Researcher: The target is a cold-shock protein from Sphingomonadaceae: MAGIGDHIELEGTLIRDGAGFALRAERGAVYHLQLHRVPVDHVEKRVRITGTLIGERLIEAEGIAPG

The starting nanobody, numbered sequentially along its chain, is: QVQLQESGGGLVQAGGSLRLSCAASGRTSSTYARGWYRQAPGKEREFVATISRGGRPNYADSVKGRFTISRDNAKNTVYLQMNSLKPEDTAVYYCAAAKFEFLYPIPRSVRLVDYWGQGTQVTVSS

Here is the predicted structure of the unmutated complex.
């Protein structure tokens, strides 16, 4: 299982969540994303996110690709 | 499975212009984000510019307003138009292709690159 500090790659749907963004992963798990750029081209699309897990359900996102 | 070939480097006087090209083999025109990085002697390779799969550019602060990245998906080719060149732009310029578009931070974007070209030298004289 991934722990805090681990590099992680997840698939899901990129959704807007309040003022920020989240990844809705398999079975409805939601990971909030710390972003430094707005991923305009990917909103509401299936994506793959890579980054660092920095909280229980918080990812510092480093990269994004289509799912 | 992707091969990248840079061209267009050379020697130019400060204030001048160069246009770099990067041709890719394989299916990269719509599949990968593309970019340019550079490495000056004794320094780490640094981000210059990227262009997303959808054509959205992003630039390092040091080159904004002077450099323009573009892509021609039909030719699997990415270009870097470099204007108002300065001696500090002297470096080997590397073409890059990446499955992931970078989001944070710029120094870490090198780790997301899947394929590199062999590099082309740009030398800007005073």
């Amino acid at each position: 299982m991934a722990g805090i500090g681990d590099h992680i790659e997840l698939e899901g749907t990129l959704i807007r969540d309040g003022a920020g963004f989240a990844l809705r992963a398999e079975r409805g798990a939601v990971y909030h994303l710390q972003l430094h750029r707005v991923p305009v081209d990917h909103v509401e699309k299936r994506v793959r996110i890579t980054g660092t897990l920095i909280g229980e359900r918080l990812i510092e996102a480093e990269g994004i690709a289509p799912g | 499975q992707v091969q990248l070939q840079e061209s267009g480097g050379g020697l130019v006087q400060a204030g001048g212009s160069l246009r770099l090209s990067c041709a890719a083999s394989g299916r990269t025109s719509s599949t990968y984000a593309r970019g340019w990085y550079r490495q000056a002697p004794g320094k780490e390779r640094e981000f210059v510019a990227t262009i997303s799969r959808g054509g959205r550019p992003n630039y390092a602060d040091s080159v904004k307003g002077r450099f323009t990245i573009s892509r021609d998906n039909a030719k699997n080719t990415v270009y870097l138009q470099m204007n108002s060149l300065k001696p500090e732009d002297t470096a080997v310029y590397y073409c890059a292709a990446a499955k992931f578009e970078f989001l944070y931070p710029i120094p870490r974007s090198v780790r997301l690159v899947d394929y590199w070209g062999q590099g082309t030298q740009v030398t800007v004289s005073s």

Modeller: Every structure and binding outcome here is computed rather than measured.

Researcher: What does F100→Q, in the binder's CDR3, do?

Modeller: It is expected to reduce affinity. F100 lies against the target's E9, R48, T50, G63, I64 and A65, and with glutamine the binder has no reliable placement. This stretch of strands probably needs a broad ring, which a flexible amide cannot replace. The starting design remains the running best.

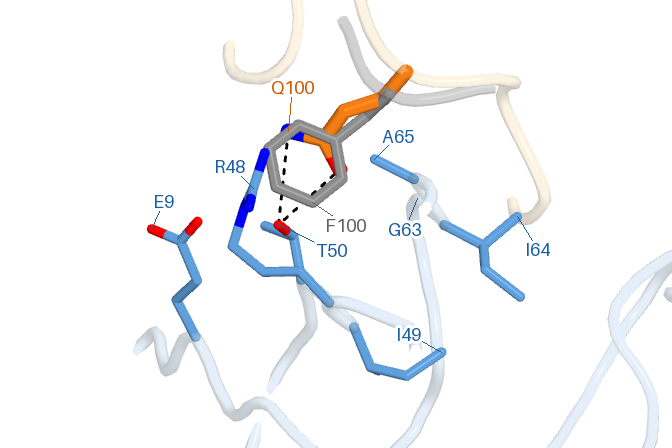
F100→Q, with the old side chain gray, the new one orange, and target residues including E9, R48, T50 and I64 blue. Here and below, any dashes link polar atoms that lie close in one sampled model; only those that persist from model to model count as bonds in the text.

Researcher: And R56→H, in CDR2?

Modeller: Predicted affinity is about the same, so the change is not kept. Arginine forms a salt bridge with target D41, while histidine hydrogen-bonds to it and rests against target V40. The binder's E101 also comes near the like-charged D41, so gains and losses may cancel.

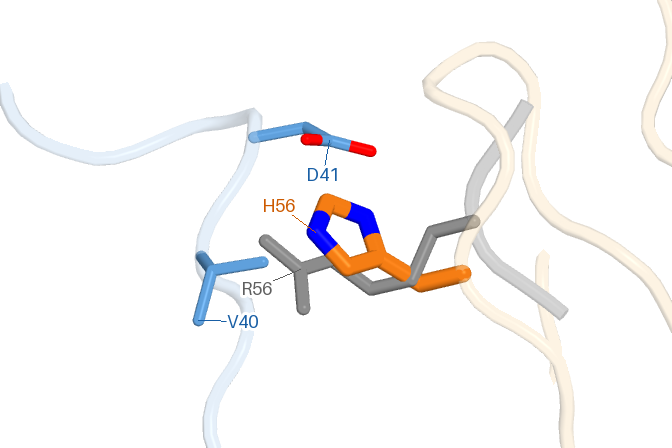
R56→H beside target V40 and D41.

Researcher: What about R53→M + L103→F, in CDR2 and CDR3?

Modeller: This variant is expected to be a weaker binder and is dropped. R53 touches target P66, while L103 fits against target A61 through I64 and pairs its backbone with E62. The new complex is uncertain. A rigid ring might disturb that backbone pairing, but either change could be responsible.

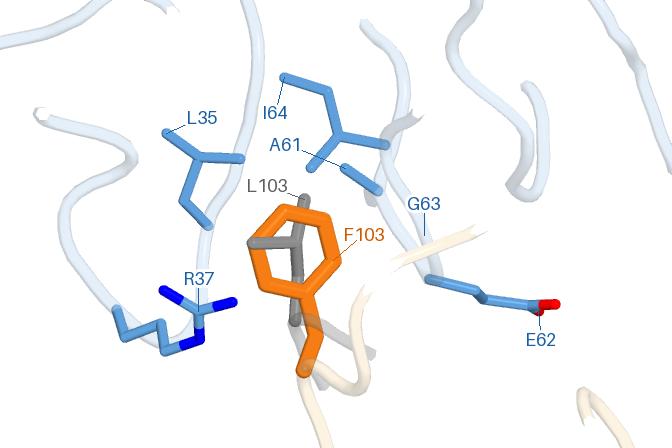
L103→F among target L35, R37 and A61 through I64.

Researcher: How does N58→E + Y104→N, again in CDR2 and CDR3, fare?

Modeller: Expected affinity is essentially unchanged, and the running best stays. N58 only grazes target R37, whereas glutamate forms a salt bridge with it, though the binder's positive R56 now sits near R37 too. Y104 lies against target H36 and E60, and the smaller asparagine keeps only H36. The new charge pair may offset those costs.

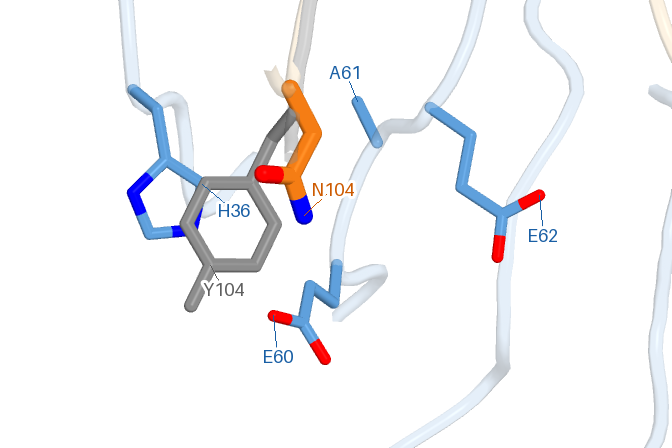
Y104→N near target H36, E60, A61 and E62.

Researcher: What happens with R53→S in CDR2 together with a CDR3 proline, R53→S + F102→P?

Modeller: The pair is expected to enhance affinity and becomes the running best. Serine gives up the contact with target P66. Proline preserves the backbone hydrogen bond that F102 makes to target R37, and the binder's E101 gains a salt bridge with R37. Proline restricts the backbone and may hold the loop in a helpful shape, although neither change is tested alone.

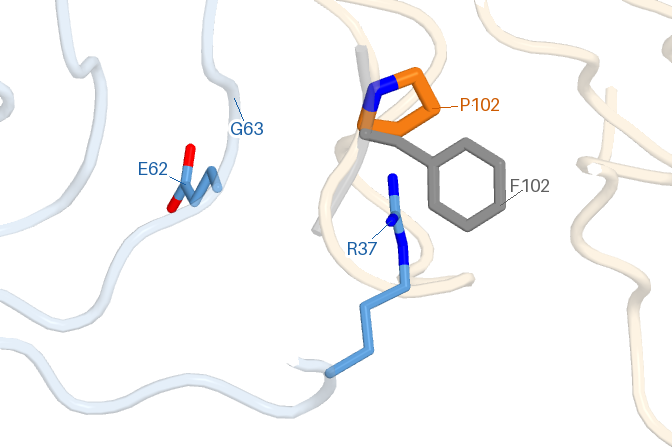
F102→P beside target R37, E62 and G63.

Researcher: Building on that, what does F100→W + R108→L do in CDR3?

Modeller: It is expected to reduce affinity greatly, so it is set aside. F100 covers the target patch around R48 and T50, while R108 has no lasting contact in the running best. The variant cannot be placed with confidence, and the contacts do not reveal which change causes the loss.

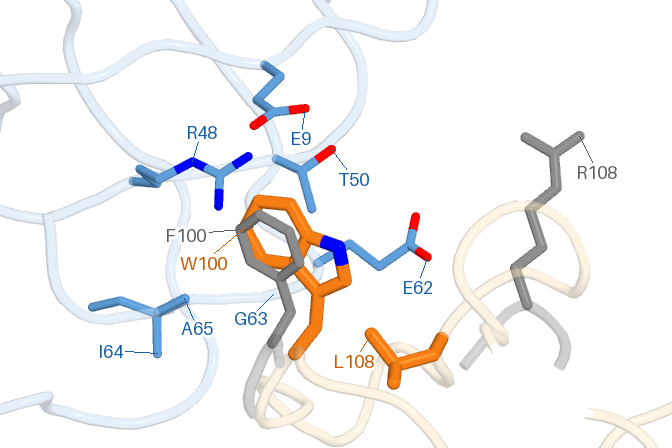
F100→W + R108→L with target residues including E9, R48, T50 and E62.

Researcher: And N58→K alone, in CDR2?

Modeller: A weaker binder is expected, and asparagine stays. N58 brushes target R37, but lysine finds no steady partner. Repulsion between two positive side chains is a plausible reason, since so little direct contact is lost.

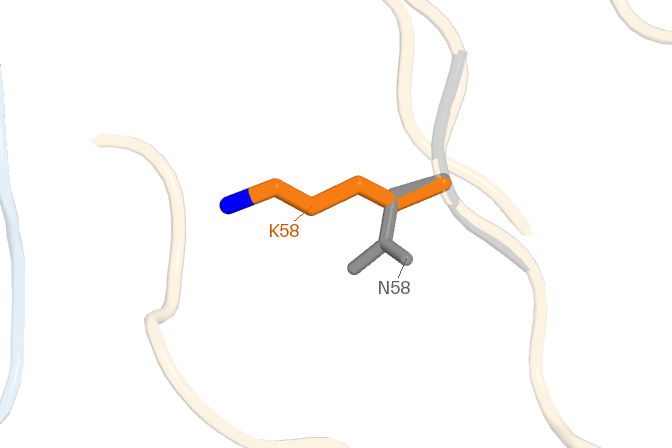
N58→K, with the old binder laid onto the new pose and no target residue close enough to draw.

Researcher: What about the CDR3 neighbours, L103→E + Y104→F?

Modeller: That variant is expected to be a much weaker binder and is not kept. In the running best, L103 lies along target A61 through I64, and Y104 touches target H36 and hydrogen-bonds to E60. No dependable pose emerges afterwards. Glutamate would put a negative charge near target E62, and phenylalanine lacks tyrosine's hydrogen-bonding hydroxyl, so both could contribute.

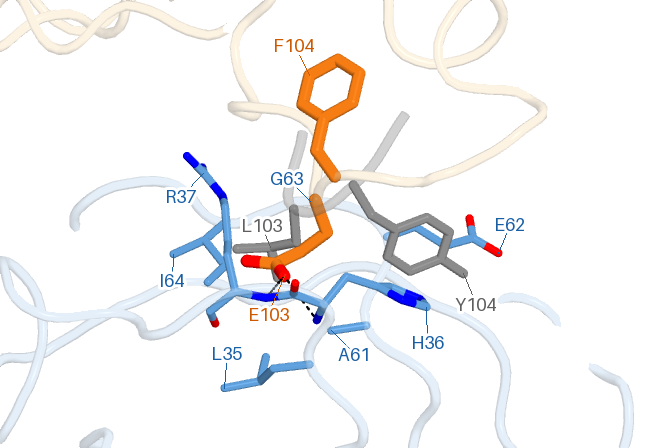
L103→E + Y104→F among target L35 through R37 and A61 through I64.

Researcher: How does N58→Q compare with the running best?

Modeller: Its predicted affinity is comparable, so it is not adopted. The longer amide reaches target R37, resting against it and forming a hydrogen bond where asparagine hardly makes contact. Such a bond may gain little over the bonds both groups can make with water.

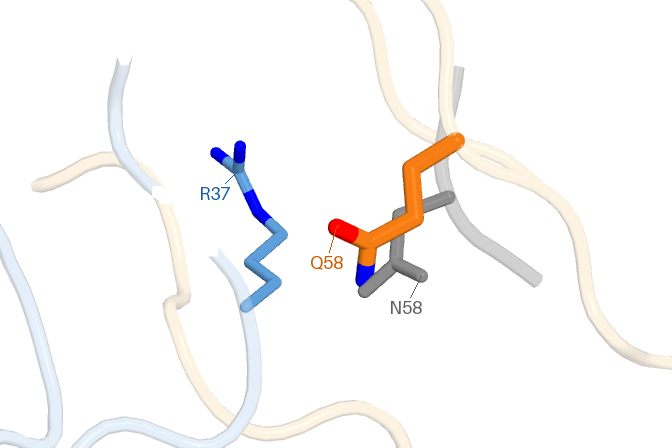
N58→Q beside target R37.

Researcher: What comes of F100→N + L112→F, both in CDR3?

Modeller: Affinity is expected to fall sharply, and the running best stands. L112 only skims target T50, E62 and G63, whereas F100 covers a broad patch from target E9 to A65. The variant's binding mode is unresolved. Losing the ring to a small amide would fit the glutamine result, though added bulk at 112 may also matter.

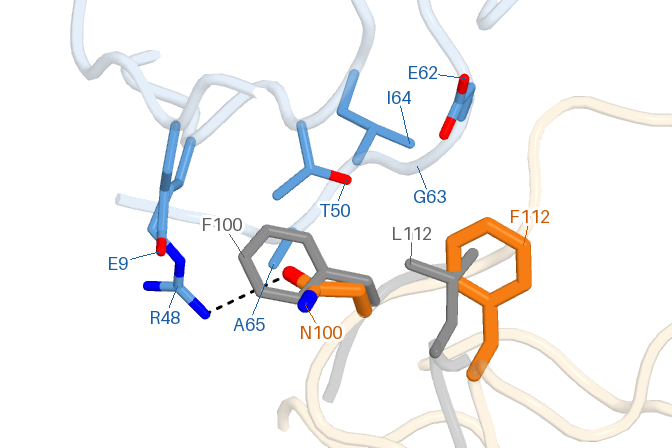
F100→N + L112→F with target residues including R48, T50, E62 and G63.

Researcher: And F100→W + E101→F, in the same loop?

Modeller: This pair is expected to reduce affinity greatly and is discarded. E101 forms a salt bridge with target R37 and pairs its backbone with target I64, right beside the patch under F100. Phenylalanine cannot supply that charge, and adjacent large rings may be hard to fit. Without a trustworthy pose, those remain inferences.

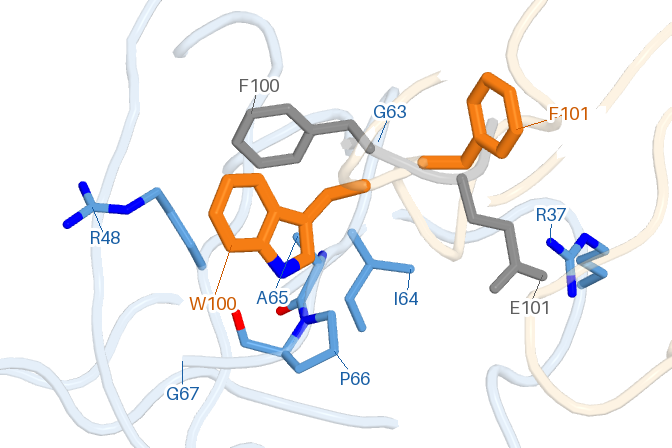
F100→W + E101→F laid onto the earlier design's pose, near target R37, R48 and G63 through G67.

Researcher: What does E101→T do by itself?

Modeller: It is expected to make a much weaker binder, so glutamate stays. Threonine is too short to reproduce glutamate's reach and has no charge to pair with target R37, and the prediction settles on no clear complex. Its branching near the backbone might also disturb the hydrogen bond to target I64.

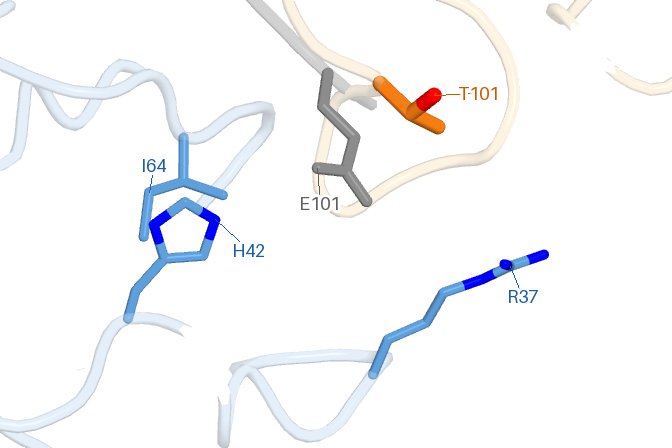
E101→T near target R37, H42 and I64.

Researcher: And E101→I?

Modeller: Isoleucine is expected to reduce affinity, though less severely, and is not kept. The pose is again uncertain. A hydrocarbon side chain cannot replace the salt bridge to target R37, so both single changes suggest that this position benefits from glutamate's charge and length.

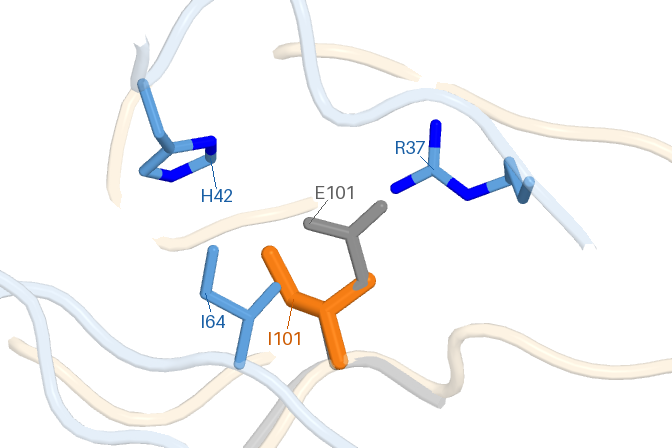
E101→I near target R37, H42 and I64.

Researcher: How about R56→M + F100→K, in CDR2 and CDR3?

Modeller: A far weaker binder is expected, leaving the running best as it is. Methionine cannot keep R56's salt bridge with target D41, and lysine would replace the ring with a positive charge near target R48. Either could explain why the binder no longer docks convincingly.

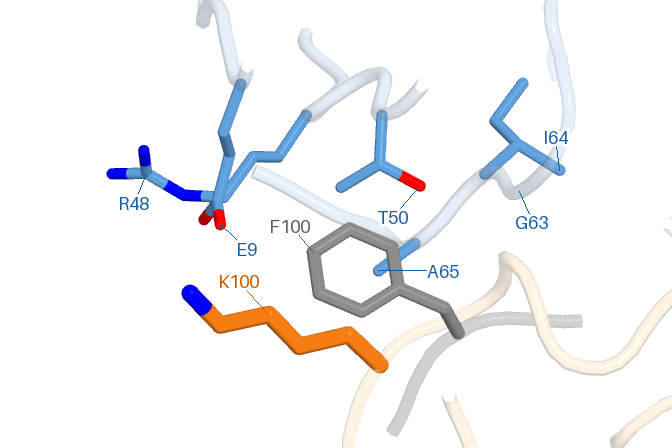
F100→K laid onto the earlier design's pose, with target residues including E9, R48 and T50.

Researcher: What about T31→I + F100→W, in CDR1 and CDR3?

Modeller: Together they are expected to enhance affinity, and this becomes the running best. Tryptophan covers much the same target patch as phenylalanine, adding I49 and losing A65. T31 grazes target P66, while isoleucine has no steady contact. Elsewhere, the binder's Y32 settles against target P66, and its R111 touches and hydrogen-bonds to target H7. The binder's R56 loses its salt bridge with target D41, but its K99 is no longer close to the like-charged target R48.

The larger ring may cover the patch better. However, both earlier variants containing W100 are predicted to bind far more weakly, so the accompanying change matters and tryptophan cannot take sole credit.

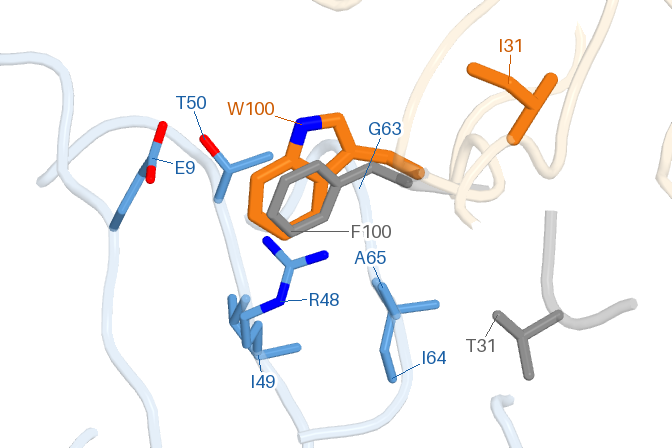
T31→I + F100→W with target residues including E9, R48, I49 and T50.

Researcher: From there, what does A98→S in CDR3 do?

Modeller: It is expected to give a stronger binder and is carried forward as the running best. Neither alanine nor serine makes a steady target contact, and the binder's L112 loses its contact with target E62, so the contacts do not explain the gain. The hydroxyl might influence the loop's shape.

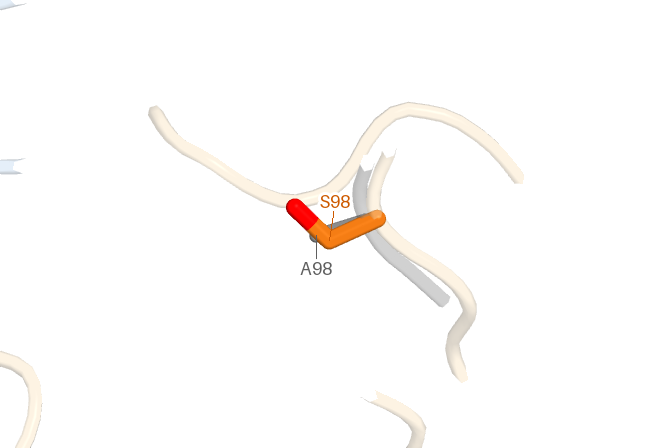
A98→S, with no target residue close enough to draw.

Researcher: And N58→G + R108→L, in CDR2 and CDR3?

Modeller: These changes are expected to reduce affinity and are dropped. Position 58 has no stable contact before or after. R108, however, forms a salt bridge with target E60 in the running best, and leucine puts nothing in its place. That loss is a likely cause, although glycine could also loosen CDR2.

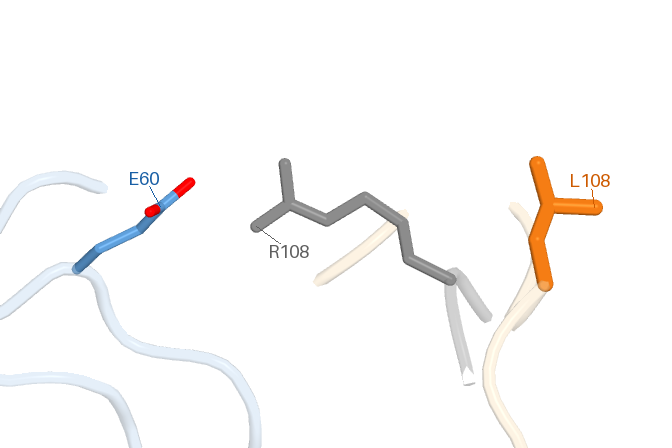
R108→L beside target E60.

Researcher: What does K99→P do in CDR3?

Modeller: Expected affinity holds about level, so lysine stays. K99 lightly touches target R48 and A65, and proline keeps only the faint contact with A65. This side chain seems to contribute little directly.

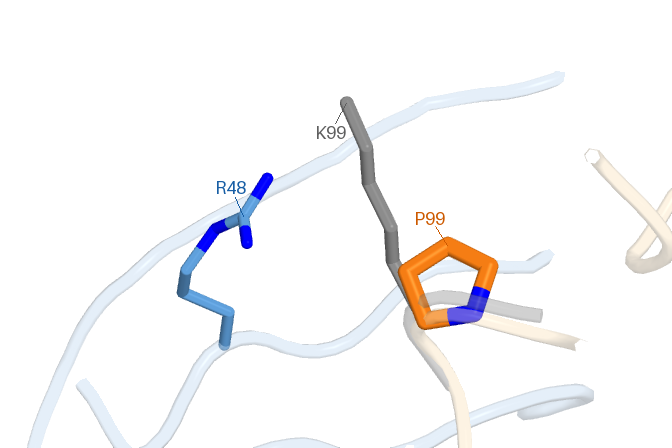
K99→P beside target R48.

Researcher: Which design is best overall?

Modeller: The one carrying T31→I + R53→S + A98→S + F100→W + F102→P. It is expected to be a much stronger binder than the starting design, and its interface is predicted with confidence.

Its sequence is: QVQLQESGGGLVQAGGSLRLSCAASGRTSSIYARGWYRQAPGKEREFVATISSGGRPNYADSVKGRFTISRDNAKNTVYLQMNSLKPEDTAVYYCAASKWEPLYPIPRSVRLVDYWGQGTQVTVSS

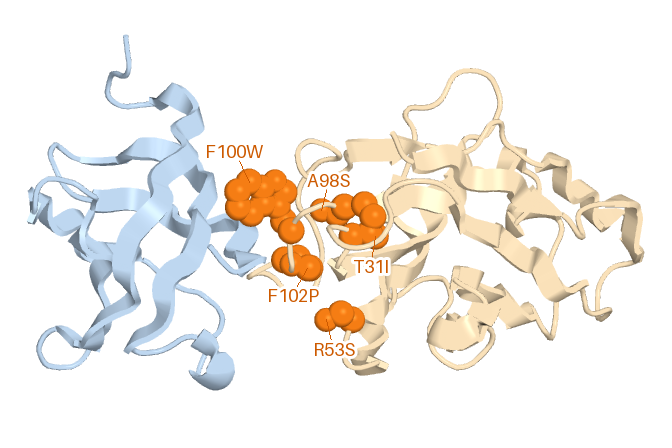
The whole final complex, with the target pale blue, the binder pale orange and the side chains that differ from the start as orange spheres.

Researcher: What does this target want from a binder?

Modeller: The predictions favor a CDR3 that lies along the target strand from E60 to P66, with the backbones of binder E101 and L103 bonded to target I64 and E62. They favor an aromatic ring at binder position 100 to cover the target patch around E9, R48 and T50, with tryptophan succeeding in the company of I31. Glutamate is preferred at 101, although its salt bridge to target R37 does not persist in the final model. Proline fits at 102, leucine suits 103, and tyrosine at 104 hydrogen-bonds to target H36 and E60.

Around that core, the binder's R108 and R111 supply positive charges for target E60 and E62, R111 also bonds to target H7 and T50, and the binder's Y32 covers target A65 and P66. Serine is favored at 98 without an evident contact, while the results at 56 and 99 suggest some latitude.

The predictions argue against amides or lysine at 100, threonine or isoleucine at 101, and lysine at 58. Glutamate or phenylalanine at 103 and leucine at 108 also look unfavorable, though that evidence, like that for asparagine and lysine at 100, comes only from paired changes.